Q: The target is a DUF2750 domain-containing protein from Pseudomonadota.

Target sequence: MKVNPKQIQAVLTLSPERRFEHFLKVVTDQELVWGLYHDGWAMAADDEGVPAFPLWPREEYAELNAIGEWESFTPKSISLADLMGEFLPGFQEKQMLPCIFLTPGGRGLTPTVEQLREAINAELQRY

Starting nanobody, numbered sequentially: DVQLVESGGGLVQPGGSLRLSCAASESSSSGLLSAWYRQGPGEQRELVAVIEVNGSTRYADSVKGRFTISRDNAKNMVYLLMSNLRPEDTAVYYCNRDPGSPWGQGTQVTVSS

Modelled complex:
Amino acid sequence: MKVNPKQIQAVLTLSPERRFEHFLKVVTDQELVWGLYHDGWAMAADDEGVPAFPLWPREEYAELNAIGEWESFTPKSISLADLMGEFLPGFQEKQMLPCIFLTPGGRGLTPTVEQLREAINAELQRY
Amino acid sequence: DVQLVESGGGLVQPGGSLRLSCAASESSSSGLLSAWYRQGPGEQRELVAVIEVNGSTRYADSVKGRFTISRDNAKNMVYLLMSNLRPEDTAVYYCNRDPGSPWGQGTQVTVSS
């Protein structure tokens, strides 16, 4: 289901914590997450320089961040199963953090892998 | 499928310098984050240096002021210039870009008098 422009603007004004809550609900409902891809995944860093993997709950939100150095990148989906079974373990192995719902000119939350895994599992239990 | 190959390691005396290289087999994207890691004898692999998508750099405290990460997008290369090397810098050095990429063979740096 597409997100209309007014919804996009409203979500973009939410605090990072509120966008994280929205991310959890959408991702567990759709069983997909989105990154940006061009011969490799787009990666950022947190304030301390730790590599951070940007994740979005919908294609439209990932697309909004395909600007500047990421202009040539396009949204690419990751199944929730692959996130939980492949990507999260890879983040731990490579000392990377997930970066949840980054916005243009803004910030995303960078929970630990364990915090994100626990939050997703808790949300899944509500269904 | 981009493979990353590390090179440039060697045996060097304390205070010496080396430049490590990380070559990608096929990619020419300028927007990718790149990082160097190292693993010393009996130690866990640790993050050493990062060059972000926008070109900003970050370093582990143990190497600040001595190591410089840089990127040449035209050659699809990432470098780690190591100066004023110390015995504790002895390790196998690896480059990597994302959680799905396998580790390469790495390149050995040995700092010994």
């Amino acid at each position: 289901m597409k997100v209309n422009p007014k919804q996009i603007q409203a979500v973009l004004t939410l605090s990072p914590e509120r966008r994280f809550e929205h991310f959890l609900k959408v991702v567990t409902d759709q069983e997909l997450v989105w990154g940006l891809y061009h011969d490799g995944w787009a990666m950022a860093a947190d304030d301390e320089g730790v590599p951070a993997f940007p994740l979005w709950p919908r294609e439209e939100y990932a697309e909004l961040n395909a600007i500047g150095e990421w202009e040539s990148f396009t949204p690419k989906s990751i199944s929730l199963a692959d996130l939980m079974g492949e990507f999260l373990p890879g983040f731990q192995e490579k000392q990377m953090l997930p970066c949840i719902f980054l916005t243009p000119g803004g910030r995303g939350l960078t929970p630990t892998v364990e915090q994100l895994r626990e939050a997703i599992n808790a949300e899944l239990q509500r269904y | 499928d981009v493979q990353l190959v590390e090179s440039g390691g060697g045996l060097v005396q304390p205070g010496g310098s080396l430049r490590l290289s990380c070559a990608a087999s096929e990619s020419s994207s300028s927007g990718l984050l790149s990082a160097w890691y190292r693993q010393g004898p009996g130690e866990q692999r640790e993050l050493v240096a990062v060059i972000e998508v926008n070109g900003s750099t970050r370093y582990a405290d143990s190497v600040k002021g001595r190591f410089t990460i840089s990127r040449d997008n035209a050659k699809n290369m990432v470098y780690l210039l190591m100066s004023n090397l110390r015995p504790e810098d002895t390790a196998v050095y690896y480059c990597n870009r994302d959680p799905g990429s396998p580790w390469g063979q790495g390149t050995q740096v040995t700092v010994s008098s």

A: All structures and binding effects here are computed estimates that only experiments could confirm.

Q: The first round is Val53→Arg in the binder's CDR2, where valine rests against the target's Glu69. Is it a predicted downgrade?

A: Yes, a downgrade, so the starting sequence remains the working design. Arginine might seem a natural partner for glutamate, but the complex can no longer be placed reliably, leaving no contacts to explain why.

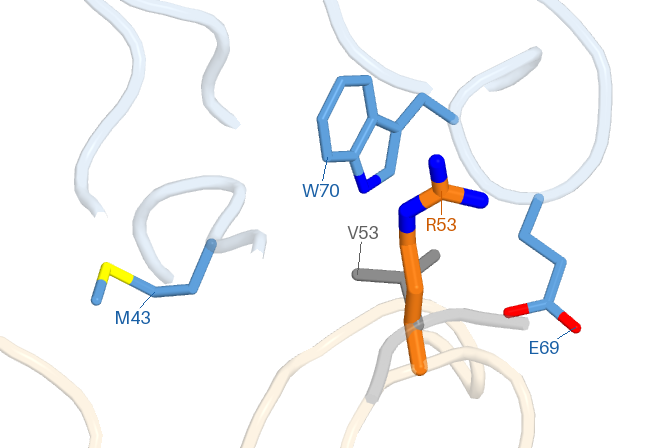
Val53→Arg near the target's Met43, Glu69 and Trp70, with the old side chain gray, the new one orange and target residues blue. In every panel, a dashed line is a polar contact in that particular model; some don't hold up in repeat predictions, and the text doesn't count them.

Q: Asp98, in CDR3, touches the target's Trp41 and makes a backbone hydrogen bond to its Lys94. With Asp98→Phe, would the binder be expected to hold more firmly?

A: No, less firmly, and the edit is dropped. The binding position again becomes uncertain. Perhaps the loop cannot accommodate a bulky ring here.

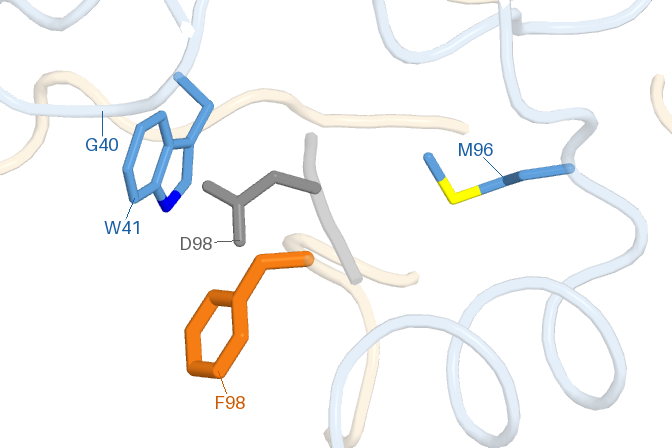
Asp98→Phe with the target's Gly40, Trp41 and Met96.

Q: Gly31, in CDR1, only grazes the target's Glu69, Trp70 and Phe73. Characterise the predicted effect of Gly31→Tyr.

A: Unfavourable: binding suffers, so glycine stays. No dependable arrangement emerges. The loop may need glycine's small size or flexibility.

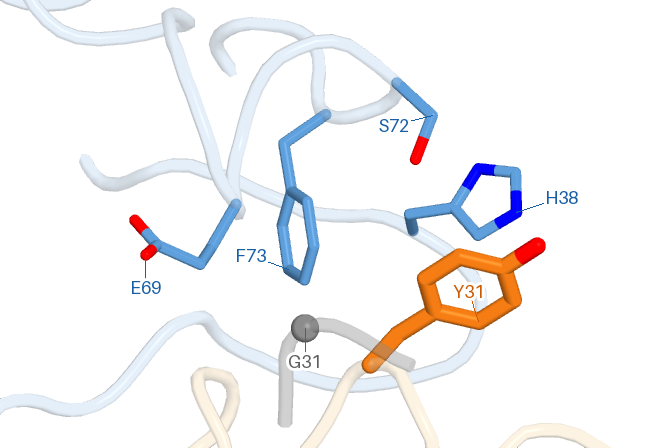
Gly31→Tyr with the target's His38, Glu69, Ser72 and Phe73.

Q: Arg58, in CDR2, lies against the target's Glu48 and Gly49. Should Arg58→Asn count as a predicted downgrade?

A: No, a large upgrade, and it enters the working design. Asparagine keeps only the Gly49 contact, and the binder's Asp98 leaves the target's Trp41. However, the binder's Ser29 now hydrogen-bonds to the target's His38 backbone and touches Asp39, while the binder's Glu52 bonds to the target's Ala45 backbone. A shorter side chain may let both loops settle more closely.

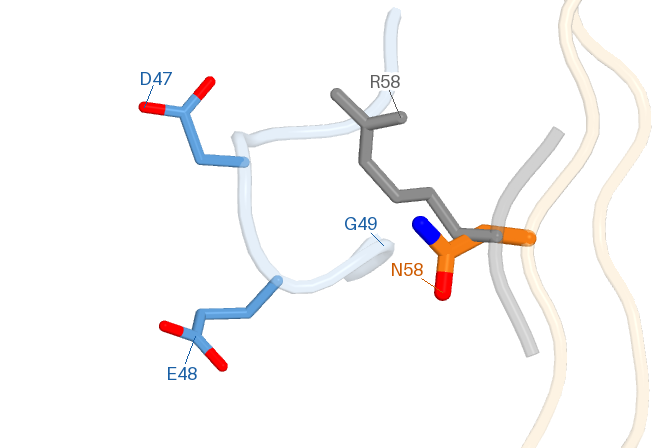
Arg58→Asn with the target's Asp47, Glu48 and Gly49.

Q: Leu32, in CDR1, sits on the target's Gly40 and Phe73. Would Leu32→Ser give a firmer modelled hold?

A: No, a weaker one, so leucine stays. Serine merely brushes the target's Trp41, Met43 and Phe73, and the binder's Asn54 loses its hydrogen bond to the target's Glu69. A small polar group probably cannot replace leucine's hydrophobic surface.

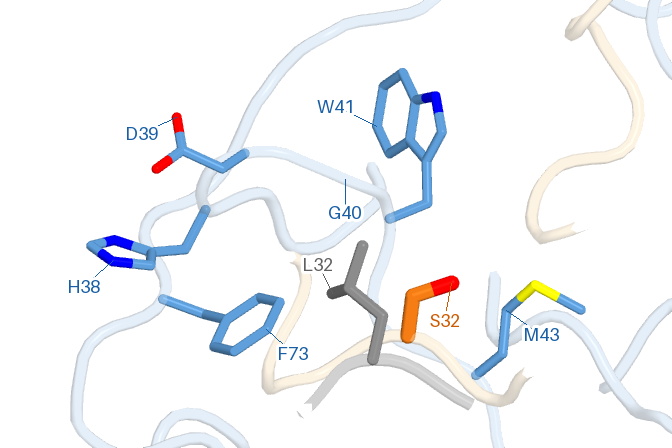
Leu32→Ser with the target's Gly40, Trp41, Met43 and Phe73.

Q: At that same contact with Gly40 and Phe73, what is the computed effect of Leu32→Ile?

A: Strongly unfavourable, and it is discarded. Isoleucine reaches both residues, but the binder's Glu52 loses its bond to the target's Ala45, and the binder's Ser29 and Asn54 lose packing. Branching nearer the backbone may shift the loops, so shape seems to matter alongside hydrophobicity.

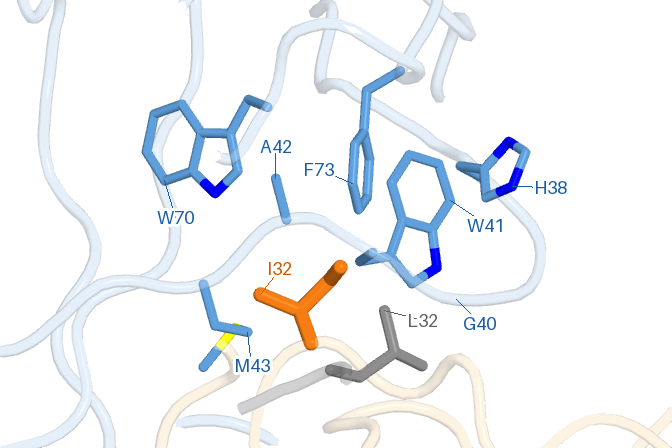
Leu32→Ile with the target's Gly40, Trp41, Met43 and Phe73.

Q: Asn96, in CDR3, leans on the target's Lys94. Is Asn96→Asp a downgrade in the predictions?

A: Yes, a large one, so asparagine stays. Aspartate does form a salt bridge with Lys94, but the binder's Ser29 loses its hold on the target's His38 and Asp39, and the binder's Glu26 ends up near the like-charged Asp39. The new ion pair apparently cannot repay those changes.

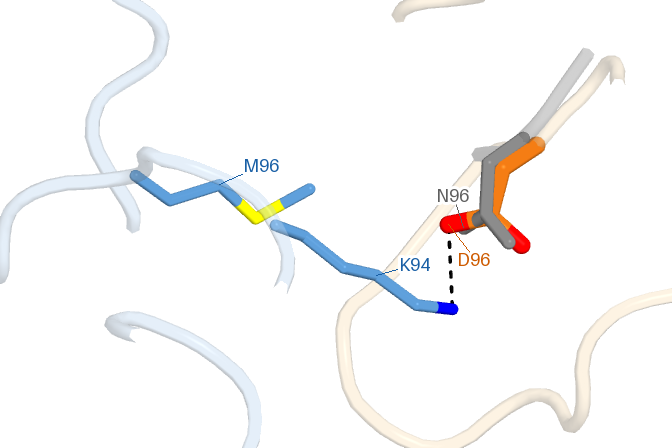
Asn96→Asp with the target's Lys94 and Met96.

Q: Glu52, in CDR2, touches the target's Ala44 and Ala45 and bonds to the Ala45 backbone, though it sits near the target's similarly charged Glu69. Would Glu52→Leu be expected to bind more firmly?

A: No, far less firmly, and it is set aside. Leucine removes the charge but touches only Ala44. Its side chain cannot hydrogen-bond, which probably costs more than any relief from repulsion.

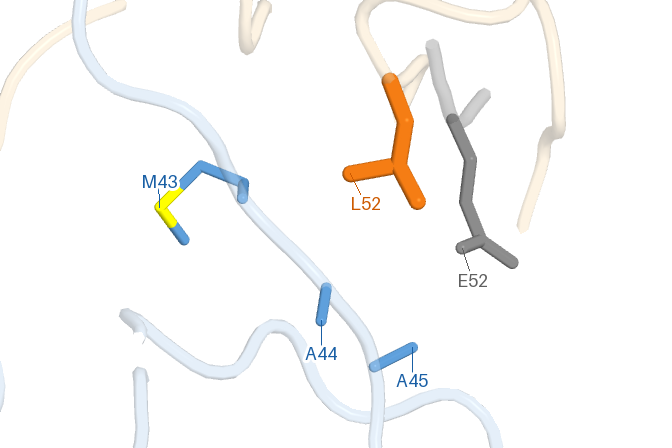
Glu52→Leu with the target's Met43, Ala44 and Ala45.

Q: Gly100, in CDR3, has no consistent contact with the target. Characterise the predicted effect of Gly100→Ile.

A: Favourable: binding improves, and it joins Asn58 in the working design. Isoleucine lies against Glu86 and Phe87 on a target helix, and the binder's Pro99 also gains contact with Phe87. The added hydrophobic bulk likely covers surface that glycine left unused.

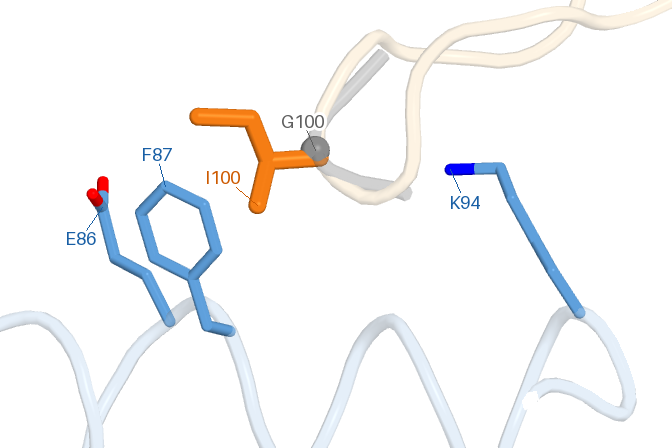
Gly100→Ile with the target's Glu86, Phe87 and Lys94.

Q: Leu33, in CDR1, nestles against the target's Met43, Ala44 and Pro51. Is Leu33→Phe a predicted downgrade?

A: No, essentially a lateral move, so leucine stays. The ring meets the same three residues, while the binder's Val50 loses the target's Pro51 and the binder's Asp98 regains the target's Trp41. This nonpolar patch seems to accept either side chain.

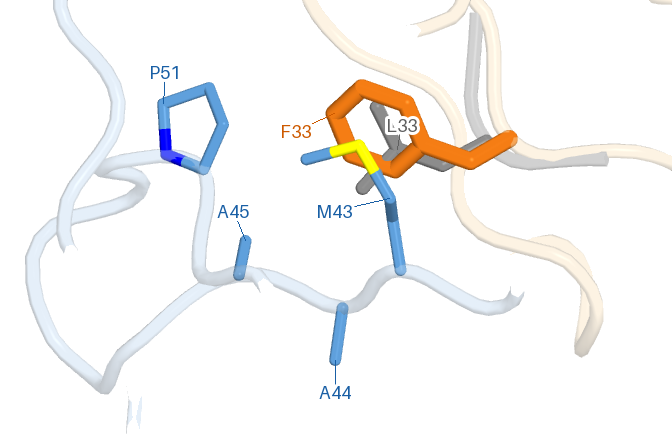
Leu33→Phe with the target's Met43, Ala44, Ala45 and Pro51.

Q: Would Leu33→Tyr, on that same patch, make the modelled grip firmer?

A: No, about as firm as before, and it is not adopted. Tyrosine keeps Met43 and Pro51 but not Ala44. CDR1 gains contacts with the target's Asp39 while the binder's Leu32 loses the target's Phe73, so gains and losses may cancel.

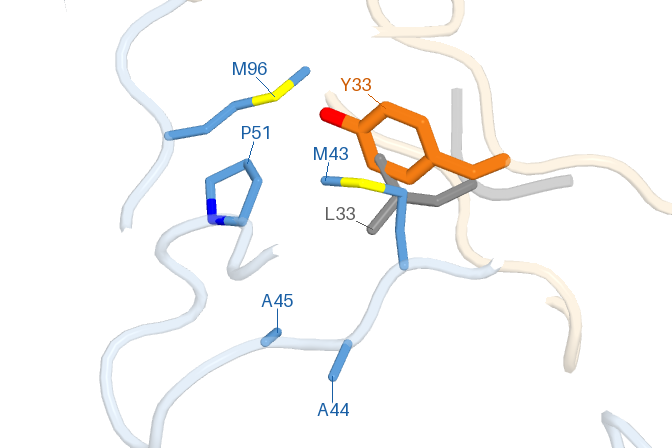
Leu33→Tyr with the target's Met43, Ala44, Pro51 and Met96.

Q: What is the computed effect of Leu33→Asp, again replacing the leucine on Met43, Ala44 and Pro51?

A: Strongly unfavourable, and it is dropped. Aspartate makes no lasting contact, and the binder's Glu52 comes away from the target's Ala44 and Ala45. A short, charged group is probably a poor match for this nonpolar surface.

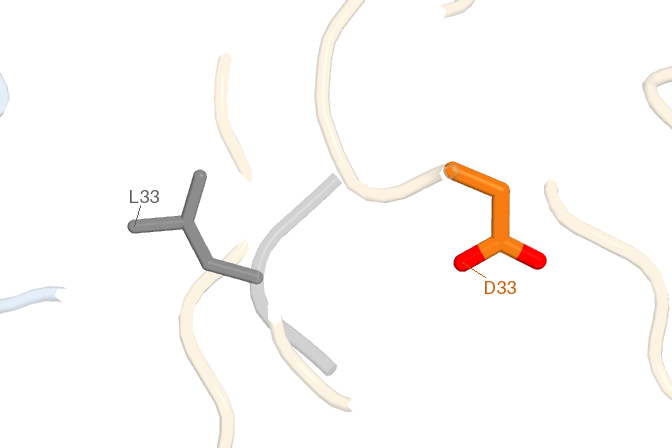
Leu33→Asp, with the old binder laid onto the new pose and no target residue close enough to draw.

Q: Is Leu33→Ala, at the same spot, expected to be a downgrade?

A: Yes, a large one, so leucine remains. Alanine reaches only the target's Met43, and the binder's Glu52 again loses its bond to the target's Ala45. Together, these variants suggest that position 33 needs hydrophobic bulk, which may also steady Glu52.

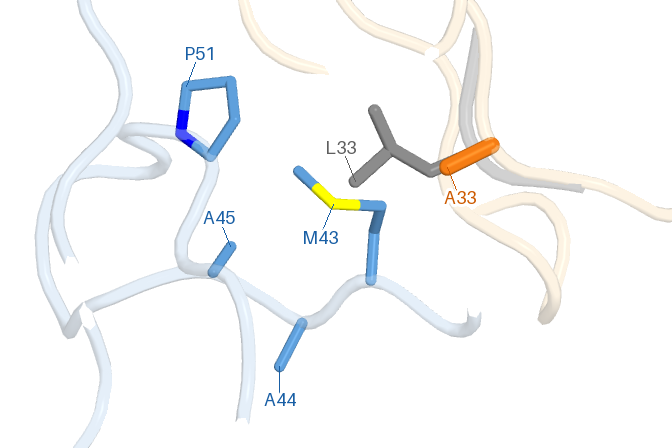
Leu33→Ala with the target's Met43, Ala44, Ala45 and Pro51.

Q: The binder's Glu52 still touches the target's Ala44 and Ala45 and bonds to the latter's backbone. Would Glu52→Tyr be predicted to hold more firmly?

A: No, about as firmly, so glutamate stays. Tyrosine touches both alanines and the target's Pro51, and bonds to the target's Gly49 backbone instead. Given the leucine result, hydrogen bonding to the target's backbone seems to matter more here than charge.

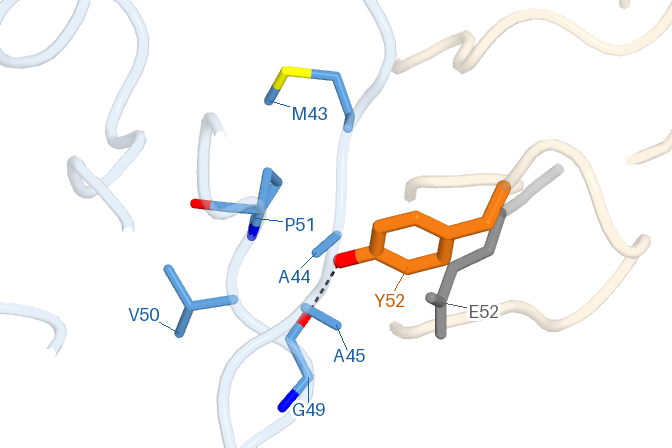
Glu52→Tyr with the target's Ala44, Ala45, Gly49 and Pro51.

Q: With Ile100 now present, the binder's Leu32 still rests on the target's Gly40 and Phe73. Characterise the predicted effect of Leu32→Ile in this setting.

A: Unfavourable: binding suffers, and leucine is kept. Isoleucine retains only Gly40, and the binder's Asn54 loses its bond to the target's Glu69. The preference for leucine's shape appears to hold in both settings.

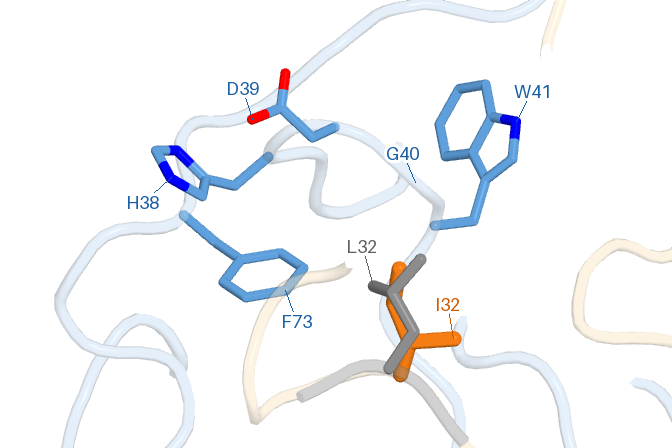
Leu32→Ile with the target's Gly40, Trp41 and Phe73.

Q: Arg97, in CDR3, only skims the target's Met43. Is Arg97→Asn a predicted downgrade?

A: No, an upgrade, and it enters the working design. Asparagine touches Met43 just as lightly, so the contacts do not explain the gain. An effect on loop shape or charge is possible.

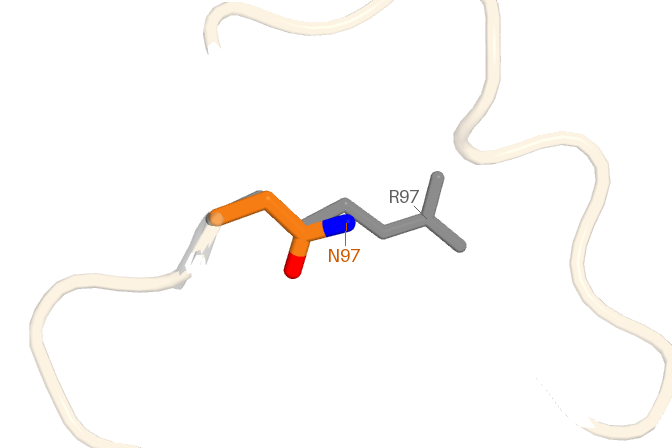
Arg97→Asn, with no target residue close enough to draw.

Q: Which design comes out best overall?

A: The one carrying Arg58→Asn + Arg97→Asn + Gly100→Ile. It is predicted to bind far better than the start, with a confidently modelled interface.

Its sequence: DVQLVESGGGLVQPGGSLRLSCAASESSSSGLLSAWYRQGPGEQRELVAVIEVNGSTNYADSVKGRFTISRDNAKNMVYLLMSNLRPEDTAVYYCNNDPISPWGQGTQVTVSS

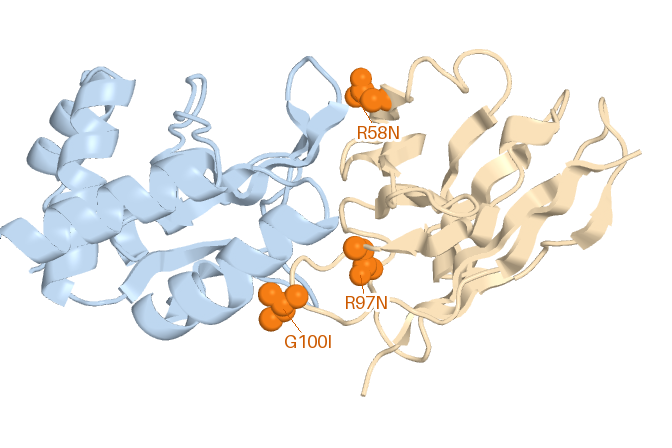
The final complex, with the target pale blue, the binder pale orange and the side chains that differ from the start as orange spheres.

Q: What does this target want from a binder?

A: The predictions favour hydrophobic coverage supported by hydrogen bonds. In CDR1, that means leucine at 32 against the target's Gly40 and Phe73, and leucine or an aromatic at 33 against its Met43 and Pro51. In CDR2, they favour glutamate or tyrosine at 52 to bond to the target's backbone, and asparagine over arginine at 58.

In CDR3, they favour asparagine at 96 and 97, and isoleucine at 100 against the target's Glu86 and Phe87. The binder's Pro99 sits among the target's Trp41, Phe53, Phe87 and Phe91, and framework residues Tyr37, Arg45 and Trp103 hydrogen-bond to the target's Lys94, Gln95 and Glu93 respectively, though none of these four is varied here.

The predictions argue against bulky rings at binder positions 31 and 98, serine or isoleucine at 32, small or charged residues at 33, and leucine at 52. They also disfavour arginine at 53 and aspartate at 96, despite the opposite charge waiting nearby on the target.